# Fitting a nanobody to a DUF493 domain

How can a binder cover greasy side chains without stranding the polar groups between them? That is the problem posed by this site on a DUF493 domain-containing protein from Cytophagales, where aromatic and aliphatic residues lie among amides, charges and exposed backbone.

Target sequence: MAERENRYASFREKLEIEYTWPSAYTFKFIVPQGNEEKVRELFPESEVLEKKSSKGNYTSLTARVMAESSDAIIEVYVRAQHIEGLIAL

Starting nanobody: QVQLQESGGGLVQSGGSLRLSCAASRNIDSLNNLGWYRQAPGNQRELVASIFLRDIPYYVDSVKGRFTISRDIAENTVYLQMNSLNPEDTAVYYCKGNILRDGEYYEYWGKGTQVTVSS

Here is the predicted structure of the unmutated complex.
């Protein structure tokens, strides 16, 4: 808890400056081909828009969610970091 | 097109510290998901630490509280500070970065640096 707060304090502060909660927040992730389902699992109740690269070696996934807090946003990124090859935009 | 070169490995006693460096041939601000992986003999390469969105660090449970990942844009370098090392941390450590360029995804790895922790 305290360790997580320290590591994300800068990002949390940026989110609090930019947003008033609840608010729509857009996640954009890039994954290698084959890891799309792992990203979809982060958003079980939201539409996830997918676009493959021209050579098909990666997929861009976009999810717009109604977020209740900065911590809700951070939790998604914490979970996403376990996905091999994932890039957060 | 991107070259990553690790340094700072070596032999250290249990409880000791090392700082690994990864120098990039391209501005690291253009690299996404900068991170460190490690591979012990007989094991698969595993993620150790990474940085999302330039600000969001991730660590596997076995290194949380002991390792710190950071970057220095001016020196074009990614660091891994490793404290309270134990023999289970012995491995070859690799630096990794990704680039999205011209609609394509590129992945780059360093050649690795050996870390050996003696009891």
């Amino acid at each position: 808890m305290a360790e997580r707060e320290n590591r994300y304090a800068s990002f949390r502060e940026k989110l609090e400056i930019e947003y008033t909660w609840p608010s729509a927040y857009t996640f954009k992730f890039i994954v290698p081909q084959g890891n799309e389902e792992k990203v979809r699992e982060l958003f079980p109740e939201s539409e996830v828009l997918e676009k493959k690269s021209s050579k098909g070696n990666y997929t861009s996934l976009t999810a717009r969610v109604m977020a209740e807090s900065s911590d809700a946003i951070i939790e998604v990124y914490v979970r996403a970091q376990h996905i091999e090859g994932l890039i957060a935009l | 097109q991107v070259q990553l070169q690790e340094s700072g490995g070596g032999l250290v006693q249990s409880g000791g510290s090392l700082r690994l460096s990864c120098a990039a041939s391209r501005n690291i601000d253009s690299l996404n998901n900068l991170g460190w992986y490690r591979q012990a003999p007989g094991n698969q390469r595993e993620l150790v630490a990474s940085i999302f969105l330039r600000d969001i660090p991730y660590y596997v449970d076995s290194v949380k509280g002991r390792f710190t990942i950071s970057r220095d844009i001016a020196e074009n370098t990614v660091y891994l500070q490793m404290n309270s090392l134990n023999p289970e941390d012995t491995a070859v450590y690799y630096c990794k970065g990704n680039i999205l360029r011209d609609g394509e995804y590129y992945e780059y790895w360093g050649k690795g640096t050996q870390v050996t922790v003696s009891s």

Every structure and outcome here is computed, with a prediction model's assessment of the interface standing in for an experiment. Numbering runs sequentially along each chain rather than following an antibody scheme. Changes are always to the nanobody, whose binding loops are CDR1, CDR2 and CDR3. Each candidate is compared with the parent, the best design so far.

## Candidate 1: asparagine 33 to glycine, phenylalanine 52 to tryptophan

Problem: Asn33 in CDR1 hydrogen-bonds to the target's Leu86 backbone and touches Ile87. Phe52 in CDR2 rests on Gln81, Leu86 and Ala88. What do the changes do?

Solution: Predicted binding holds steady, and the parent stays. Trp52 additionally reaches the target's Tyr77 and Ala80, but Gly33 loses the hydrogen bond and the binder's Leu53 leaves Tyr77 and Ala88. Gains and losses may cancel.

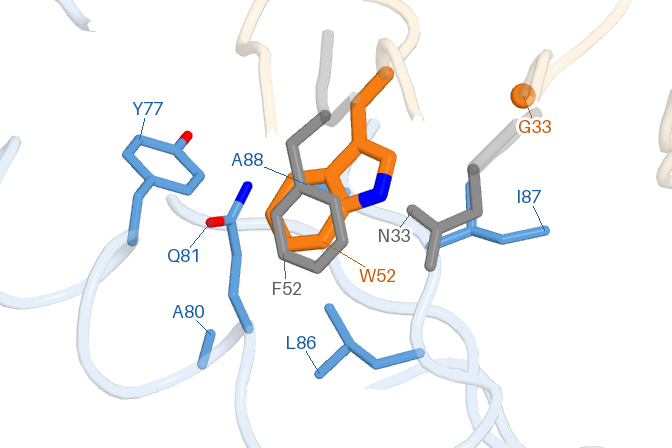
Positions 33 and 52 change to glycine and tryptophan near target Gln81, Leu86 and Ile87, with old side chains gray, new ones orange and target residues blue. Dashes in these pictures mark polar contacts in a single prediction; a bond that most other predictions lack is treated as absent in the text.

## Candidate 2: leucine 53 to valine

Problem: Leu53 in CDR2 contacts the target's Tyr77, Ala88 and Leu89. Does shortening it matter?

Solution: Little difference in binding is predicted, so leucine remains. Valine loses only Leu89, while the binder's Arg54 picks up target Phe11, perhaps compensating.

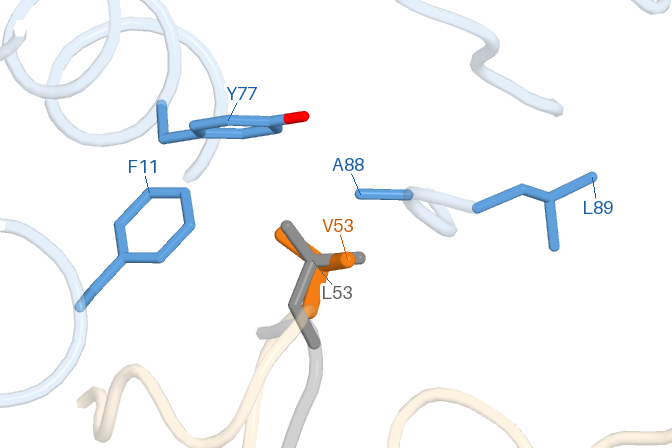
Leucine 53 to valine, beside target Tyr77, Ala88 and Leu89.

## Candidate 3: phenylalanine 52 to aspartate

Problem: Phe52 covers the target's Gln81, Leu86 and Ala88. How does a small acid fare there?

Solution: It is predicted to boost binding greatly, and this candidate becomes the parent. Asp52 touches only Gln81 and the pose shifts. The binder's Asn33 and Ser50 now hydrogen-bond to Gln81, and Arg54 meets Phe11, although Leu53 leaves Tyr77 and Ala88. Removing the ring probably lets polar partners reach the glutamine's amide.

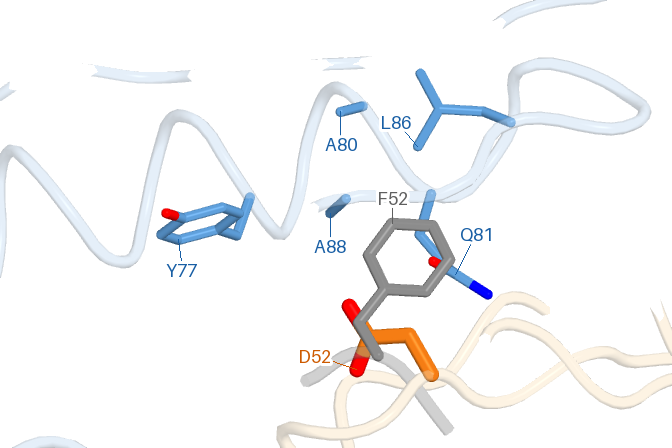
Phenylalanine 52 to aspartate, near target Gln81, Leu86 and Ala88.

## Candidate 4: arginine 54 to tyrosine

Problem: Arg54 in CDR2 lies against the target's Phe11 and Tyr77, hydrogen-bonding to Tyr77 and the backbone of Ala88 and Leu89. Can tyrosine substitute?

Solution: The change is predicted to diminish binding sharply and is dropped. No reliable pose emerges. In this parent, arginine's ability to donate several hydrogen bonds may be hard to replace.

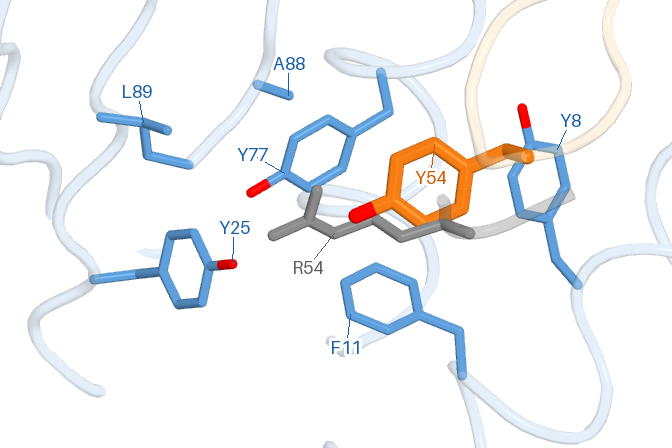
Arginine 54 to tyrosine, with target Phe11, Tyr77, Ala88 and Leu89.

## Candidate 5: isoleucine 99 to glutamine, leucine 100 to tyrosine

Problem: In CDR3, Ile99 grazes the target's Ile87, while Leu100 touches Ile30, Tyr58 and Leu89. What follows from changing both?

Solution: The pair is predicted to boost binding and is carried forward. Gln99 stays peripheral, while Tyr100 keeps leucine's partners and adds Ile87. The binder's framework Leu47 gains target Glu84, and Asn33 loses its bond to Leu86. A broad ring plausibly covers this hydrophobic patch better, though neither change is tested alone.

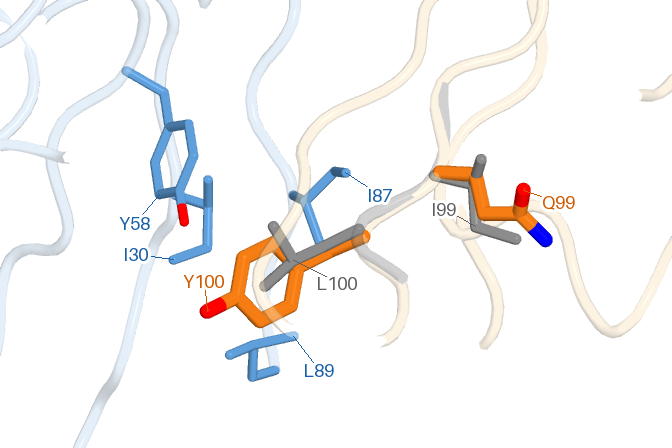
Isoleucine 99 to glutamine and leucine 100 to tyrosine, by target Ile30, Tyr58, Ile87 and Leu89.

## Candidate 6: asparagine 98 to serine, glycine 103 to alanine, tyrosine 105 to glycine

Problem: In CDR3, Asn98 touches the target's Ile87, and Gly103's backbone bonds to target Tyr58. Tyr105 contacts Ile30, Pro32, Tyr58 and Ile87 and bonds to the Gly85 backbone. How does the loop respond?

Solution: Predicted binding falls steeply, and the parent stands. Without a trustworthy pose, the cause is uncertain. Lost packing and altered loop flexibility could both contribute.

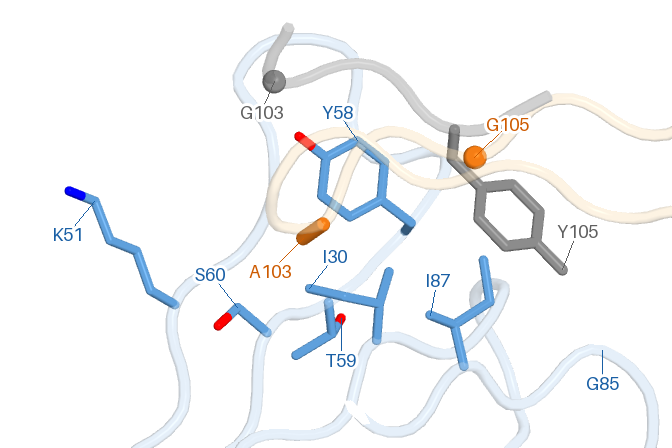
Glycine 103 to alanine and tyrosine 105 to glycine, overlaid on the parent's pose near target Ile30, Tyr58 and Ile87.

## Candidate 7: isoleucine 56 to methionine, asparagine 98 to threonine

Problem: Ile56 in CDR2 nestles against the target's Tyr8, Tyr77, Val78 and Gln81, and Asn98 touches Ile87. What is the effect?

Solution: These changes are predicted to diminish binding, and neither is kept. Thr98 still touches Ile87, but Met56 trades Val78 and Gln81 for Phe11. The binder's Asn33 and Ser50 lose their bonds to Gln81, although Pro57's backbone gains one. Methionine may fit these helices less snugly.

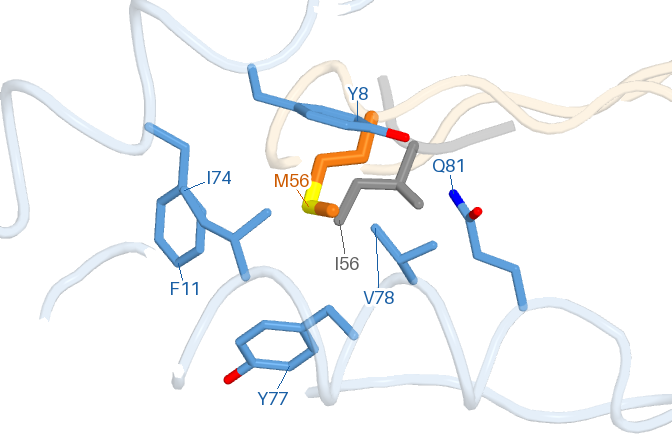
Isoleucine 56 to methionine, among target Tyr8, Phe11, Tyr77 and Val78.

## Candidate 8: arginine 54 to tyrosine

Problem: With Gln99 and Tyr100 present, Arg54 still touches the target's Phe11 and bonds to Tyr77, Ala88 and Leu89. How does tyrosine fare now?

Solution: Again it is predicted to diminish binding greatly, so arginine stays. Tyr54 keeps the aromatic contacts, but of the hydrogen bonds only that to Leu89. The binder's Asn33, Ser50 and Asp52 all lose their contacts with Gln81, suggesting that the disturbance spreads.

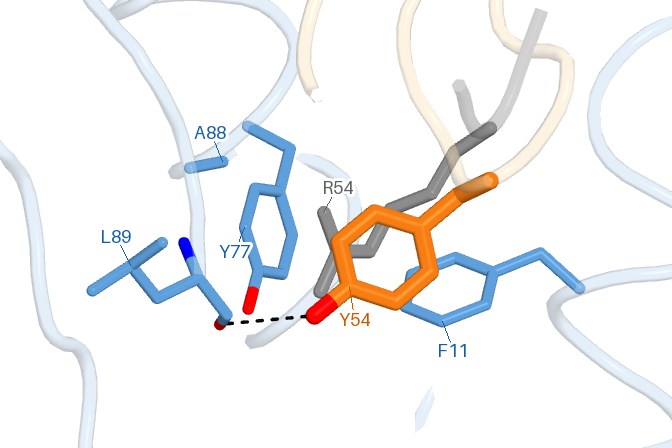
Arginine 54 to tyrosine, beside target Phe11, Tyr77, Ala88 and Leu89.

## Candidate 9: aspartate 52 to glycine, arginine 54 to tyrosine, proline 57 to threonine

Problem: In CDR2, Asp52 touches the target's Gln81, Arg54 has the contacts just described, and Pro57 rests on Arg7 and Tyr8. What happens when all three change?

Solution: Together they are predicted to boost binding, giving a new parent. Gly52 only brushes Gln81, Tyr54 lies on Phe11, and Thr57's backbone bonds to Tyr8. The binder's Leu53 regains Tyr77 and Ala88. Adding glycine and removing proline may let the loop resettle around tyrosine, but no single change can take the credit.

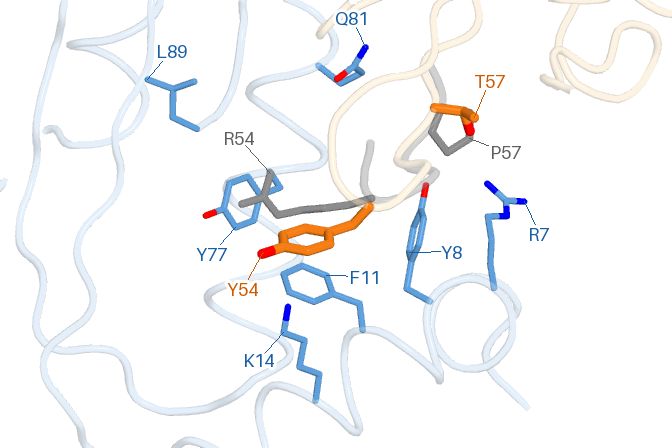
Arginine 54 to tyrosine and proline 57 to threonine, near target Arg7, Tyr8 and Phe11.

## Candidate 10: threonine 57 to proline, tyrosine 100 to leucine

Problem: Thr57's backbone bonds to the target's Tyr8, and Tyr100 spans Ile30, Tyr58, Ile87 and Leu89. What does restoring the original residues do?

Solution: A large loss of binding is predicted, and the parent is retained. Pro57's backbone bonds to Arg7 instead, while Leu100 misses Ile87 and Leu89. Both differences may matter, and new contacts elsewhere apparently cannot compensate.

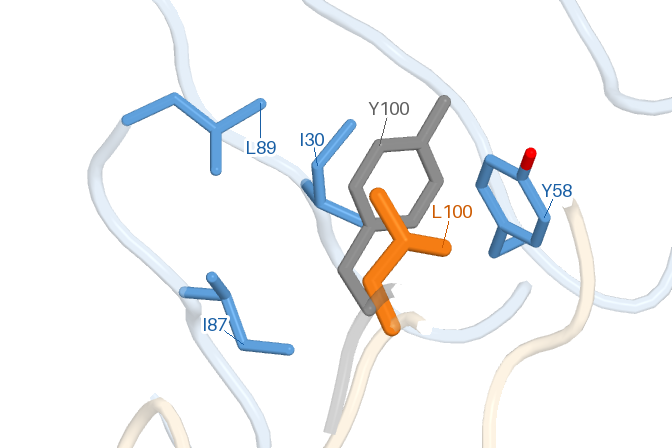
Tyrosine 100 to leucine, with target Ile30, Tyr58, Ile87 and Leu89.

## Candidate 11: isoleucine 51 to leucine, tyrosine 100 to valine

Problem: Ile51 in CDR2 skims the target's Gln81, while Tyr100 covers the patch around Ile30. How do leucine and valine compare?

Solution: They are predicted to diminish binding and are discarded. Leu51 remains marginal, and Val100 keeps Ile30 and Ile87 but loses target Tyr58 and Leu89. Valine is probably too short to bridge the patch.

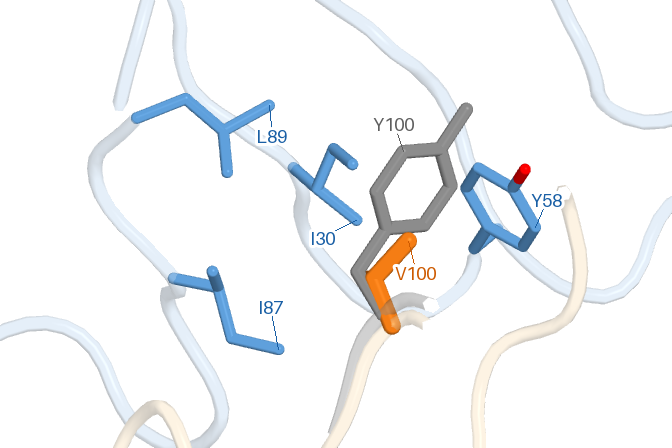
Tyrosine 100 to valine, facing target Ile30, Tyr58, Ile87 and Leu89.

## Candidate 12: serine 50 to glycine, isoleucine 51 to valine, tyrosine 54 to histidine

Problem: In CDR2, Ser50 bonds to the target's Gln81, Ile51 grazes it, and Tyr54 touches Phe11. What do smaller residues bring?

Solution: Weaker binding is predicted, so the parent stays. His54 still meets Phe11 and Val51 still grazes Gln81, but Gly50 has no hydroxyl to offer. That missing hydrogen bond is a plausible, unisolated cause.

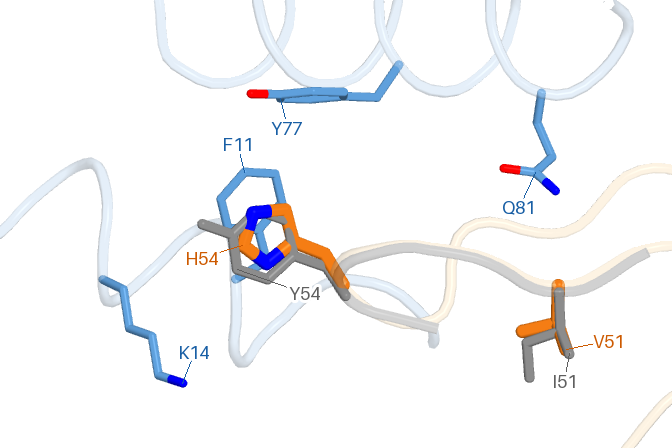
Tyrosine 54 to histidine and isoleucine 51 to valine, near target Phe11 and Gln81.

## Candidate 13: tyrosine 54 to arginine

Problem: Tyr54 leans on the target's Phe11. What does arginine do alongside the binder's Gly52 and Thr57?

Solution: The change is predicted to leave binding much as it is, and tyrosine remains. Arg54 touches Phe11 but lacks its earlier hydrogen bonds and sits near the like charge of target Lys14. The binder's Asn33 regains its bond to Leu86. Tyrosine itself therefore seems not to explain candidate 9's gain.

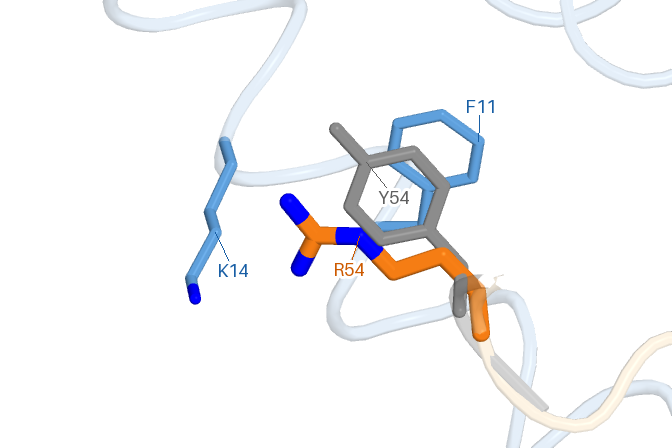
Tyrosine 54 to arginine, beside target Phe11 and Lys14.

## Candidate 14: tyrosine 105 to threonine

Problem: Tyr105 touches the target's Ile30, Pro32, Tyr58 and Ile87 and bonds to the Gly85 backbone. Is its ring needed?

Solution: Predicted binding is essentially unchanged, and the parent is kept. Thr105 touches only target Tyr58, hydrogen-bonding to it, while the binder's Leu53 gains Leu89 and Tyr54 gains Tyr77. These may offset the lost packing.

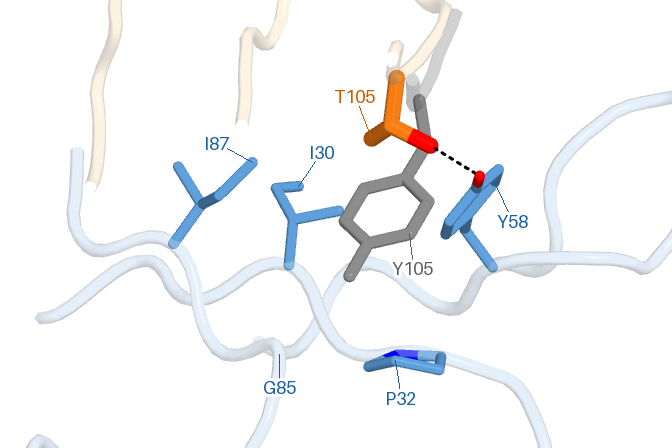
Tyrosine 105 to threonine, near target Pro32, Tyr58, Gly85 and Ile87.

## Candidate 15: tyrosine 58 to isoleucine, tyrosine 100 to histidine

Problem: The binder's own Tyr58, in CDR2, rests on the target's Gln81 and His82. Tyr100 spans Ile30, Tyr58, Ile87 and Leu89 of the target. Can both be exchanged?

Solution: Doing so is predicted to diminish binding, and neither change survives. Ile58 keeps the same partners. His100 bonds to target Tyr58 but loses Ile87 and Leu89, so a smaller, more polar ring may cover too little.

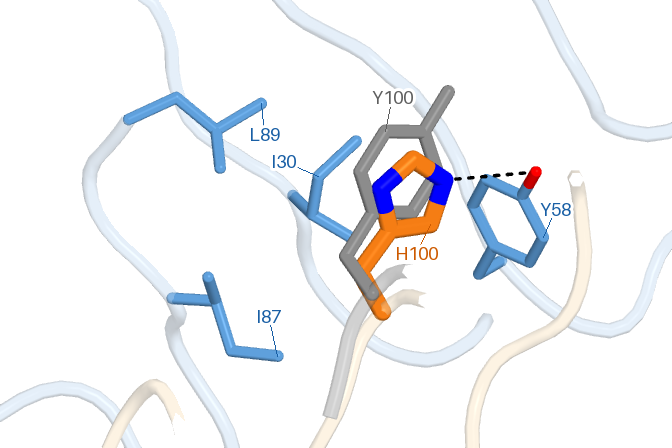
Tyrosine 100 to histidine, by target Ile30, Tyr58, Ile87 and Leu89.

## Candidate 16: tyrosine 54 to arginine, tyrosine 105 to arginine

Problem: Tyr54 touches the target's Phe11, and Tyr105 lies among Ile30, Pro32, Tyr58 and Ile87. How are two positive charges received?

Solution: They are predicted to diminish binding severely and are dropped. No dependable pose results. Since Arg54 alone is neutral, suspicion falls on Arg105 or the combination, perhaps because a charge suits that hydrophobic surface poorly.

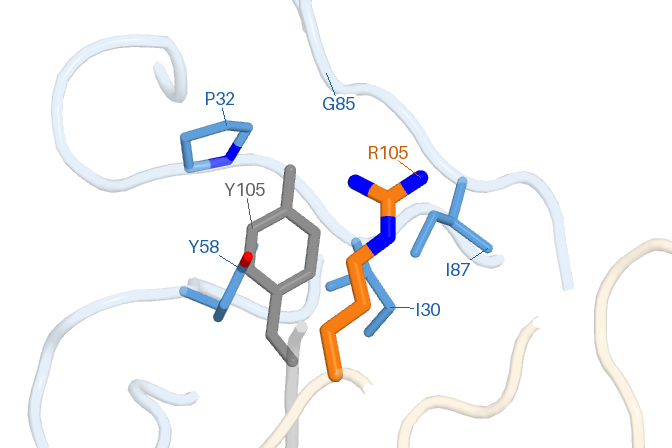
Tyrosine 105 to arginine, with target Ile30, Pro32, Tyr58 and Ile87.

## Candidate 17: isoleucine 56 to leucine, glycine 103 to serine

Problem: Ile56 now contacts the target's Tyr8, Phe11, Tyr77, Val78 and Gln81, and Gly103's backbone bonds to target Tyr58. What do the replacements do?

Solution: Predicted binding declines, leaving the parent in place. Ser103 preserves the backbone bond, but Leu56 keeps only Tyr8 and Tyr77, and the binder's Thr57 loses its bond to Tyr8. The contacts point toward position 56.

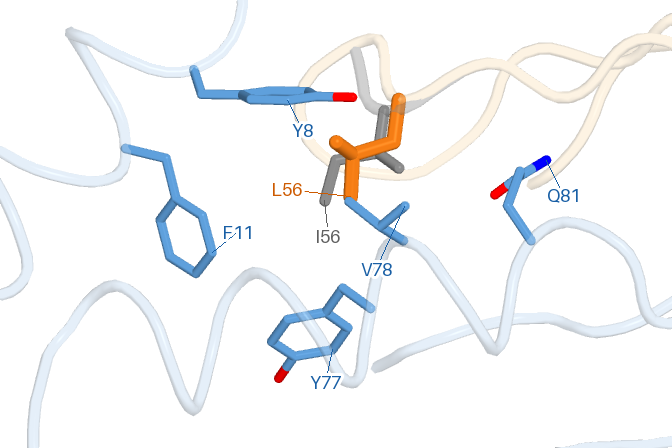
Isoleucine 56 to leucine, among target Tyr8, Phe11, Tyr77, Val78 and Gln81.

## Candidate 18: isoleucine 56 to leucine

Problem: Ile56 sits between the target helices bearing Tyr8 and Tyr77. What does its isomer do alone?

Solution: Leucine by itself is predicted to diminish binding and is not kept. It again loses Phe11, Val78 and Gln81, and Thr57's bond disappears. Isoleucine's branch close to the backbone probably supplies a shape that leucine and methionine lack.

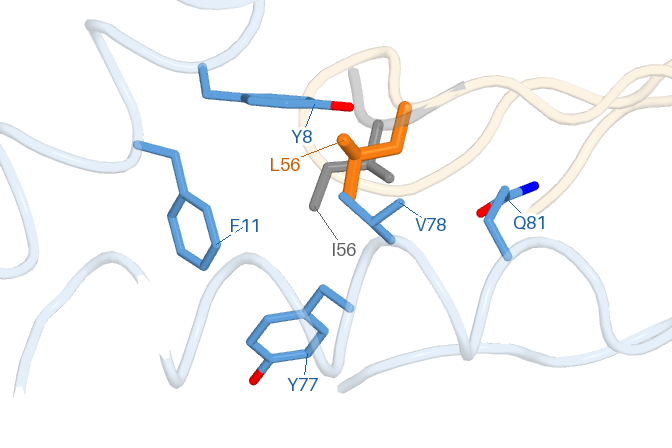
Isoleucine 56 to leucine, with target Tyr8, Phe11, Tyr77, Val78 and Gln81.

## What this target wants

The best design overall is candidate 9, which differs from the start by Gly52, Tyr54, Thr57, Gln99 and Tyr100. Its interface is modelled confidently, and its predicted binding is far better than the starting nanobody's.

Final nanobody: QVQLQESGGGLVQSGGSLRLSCAASRNIDSLNNLGWYRQAPGNQRELVASIGLYDITYYVDSVKGRFTISRDIAENTVYLQMNSLNPEDTAVYYCKGNQYRDGEYYEYWGKGTQVTVSS

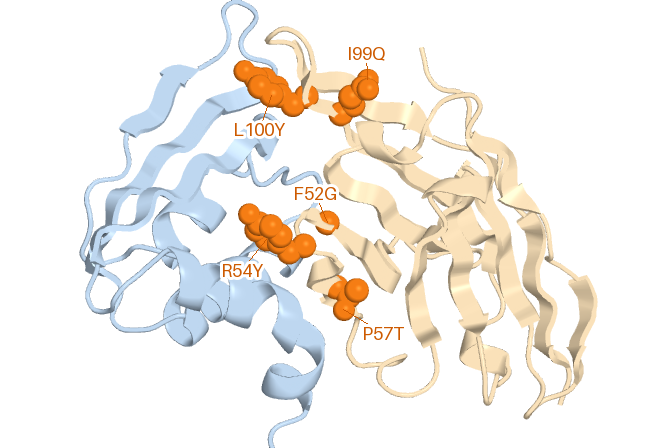
The final complex, with the target pale blue, the binder pale orange and side chains that differ from the start as orange spheres.

The predictions favor two hydrophobic anchors on the binder: isoleucine at 56, between the target's helices, and tyrosine at 100, across the target's Ile30, Tyr58, Ile87 and Leu89. The first is tested in isolation, while the second is inferred from combined changes. They also favor a small residue at 52, with Asn33 and Ser50 hydrogen-bonding to the target's Gln81, and Thr57's backbone meeting target Tyr8.

Binder position 54 accepts tyrosine or arginine once Gly52 and Thr57 are present, and 105 accepts tyrosine or threonine. The predictions argue against a bulky ring at 52, leucine or methionine at 56, smaller residues at 100, and tyrosine at 54 alongside Asp52 and Pro57. Glycine or arginine at 105 also warrants caution, though each appears only with other changes.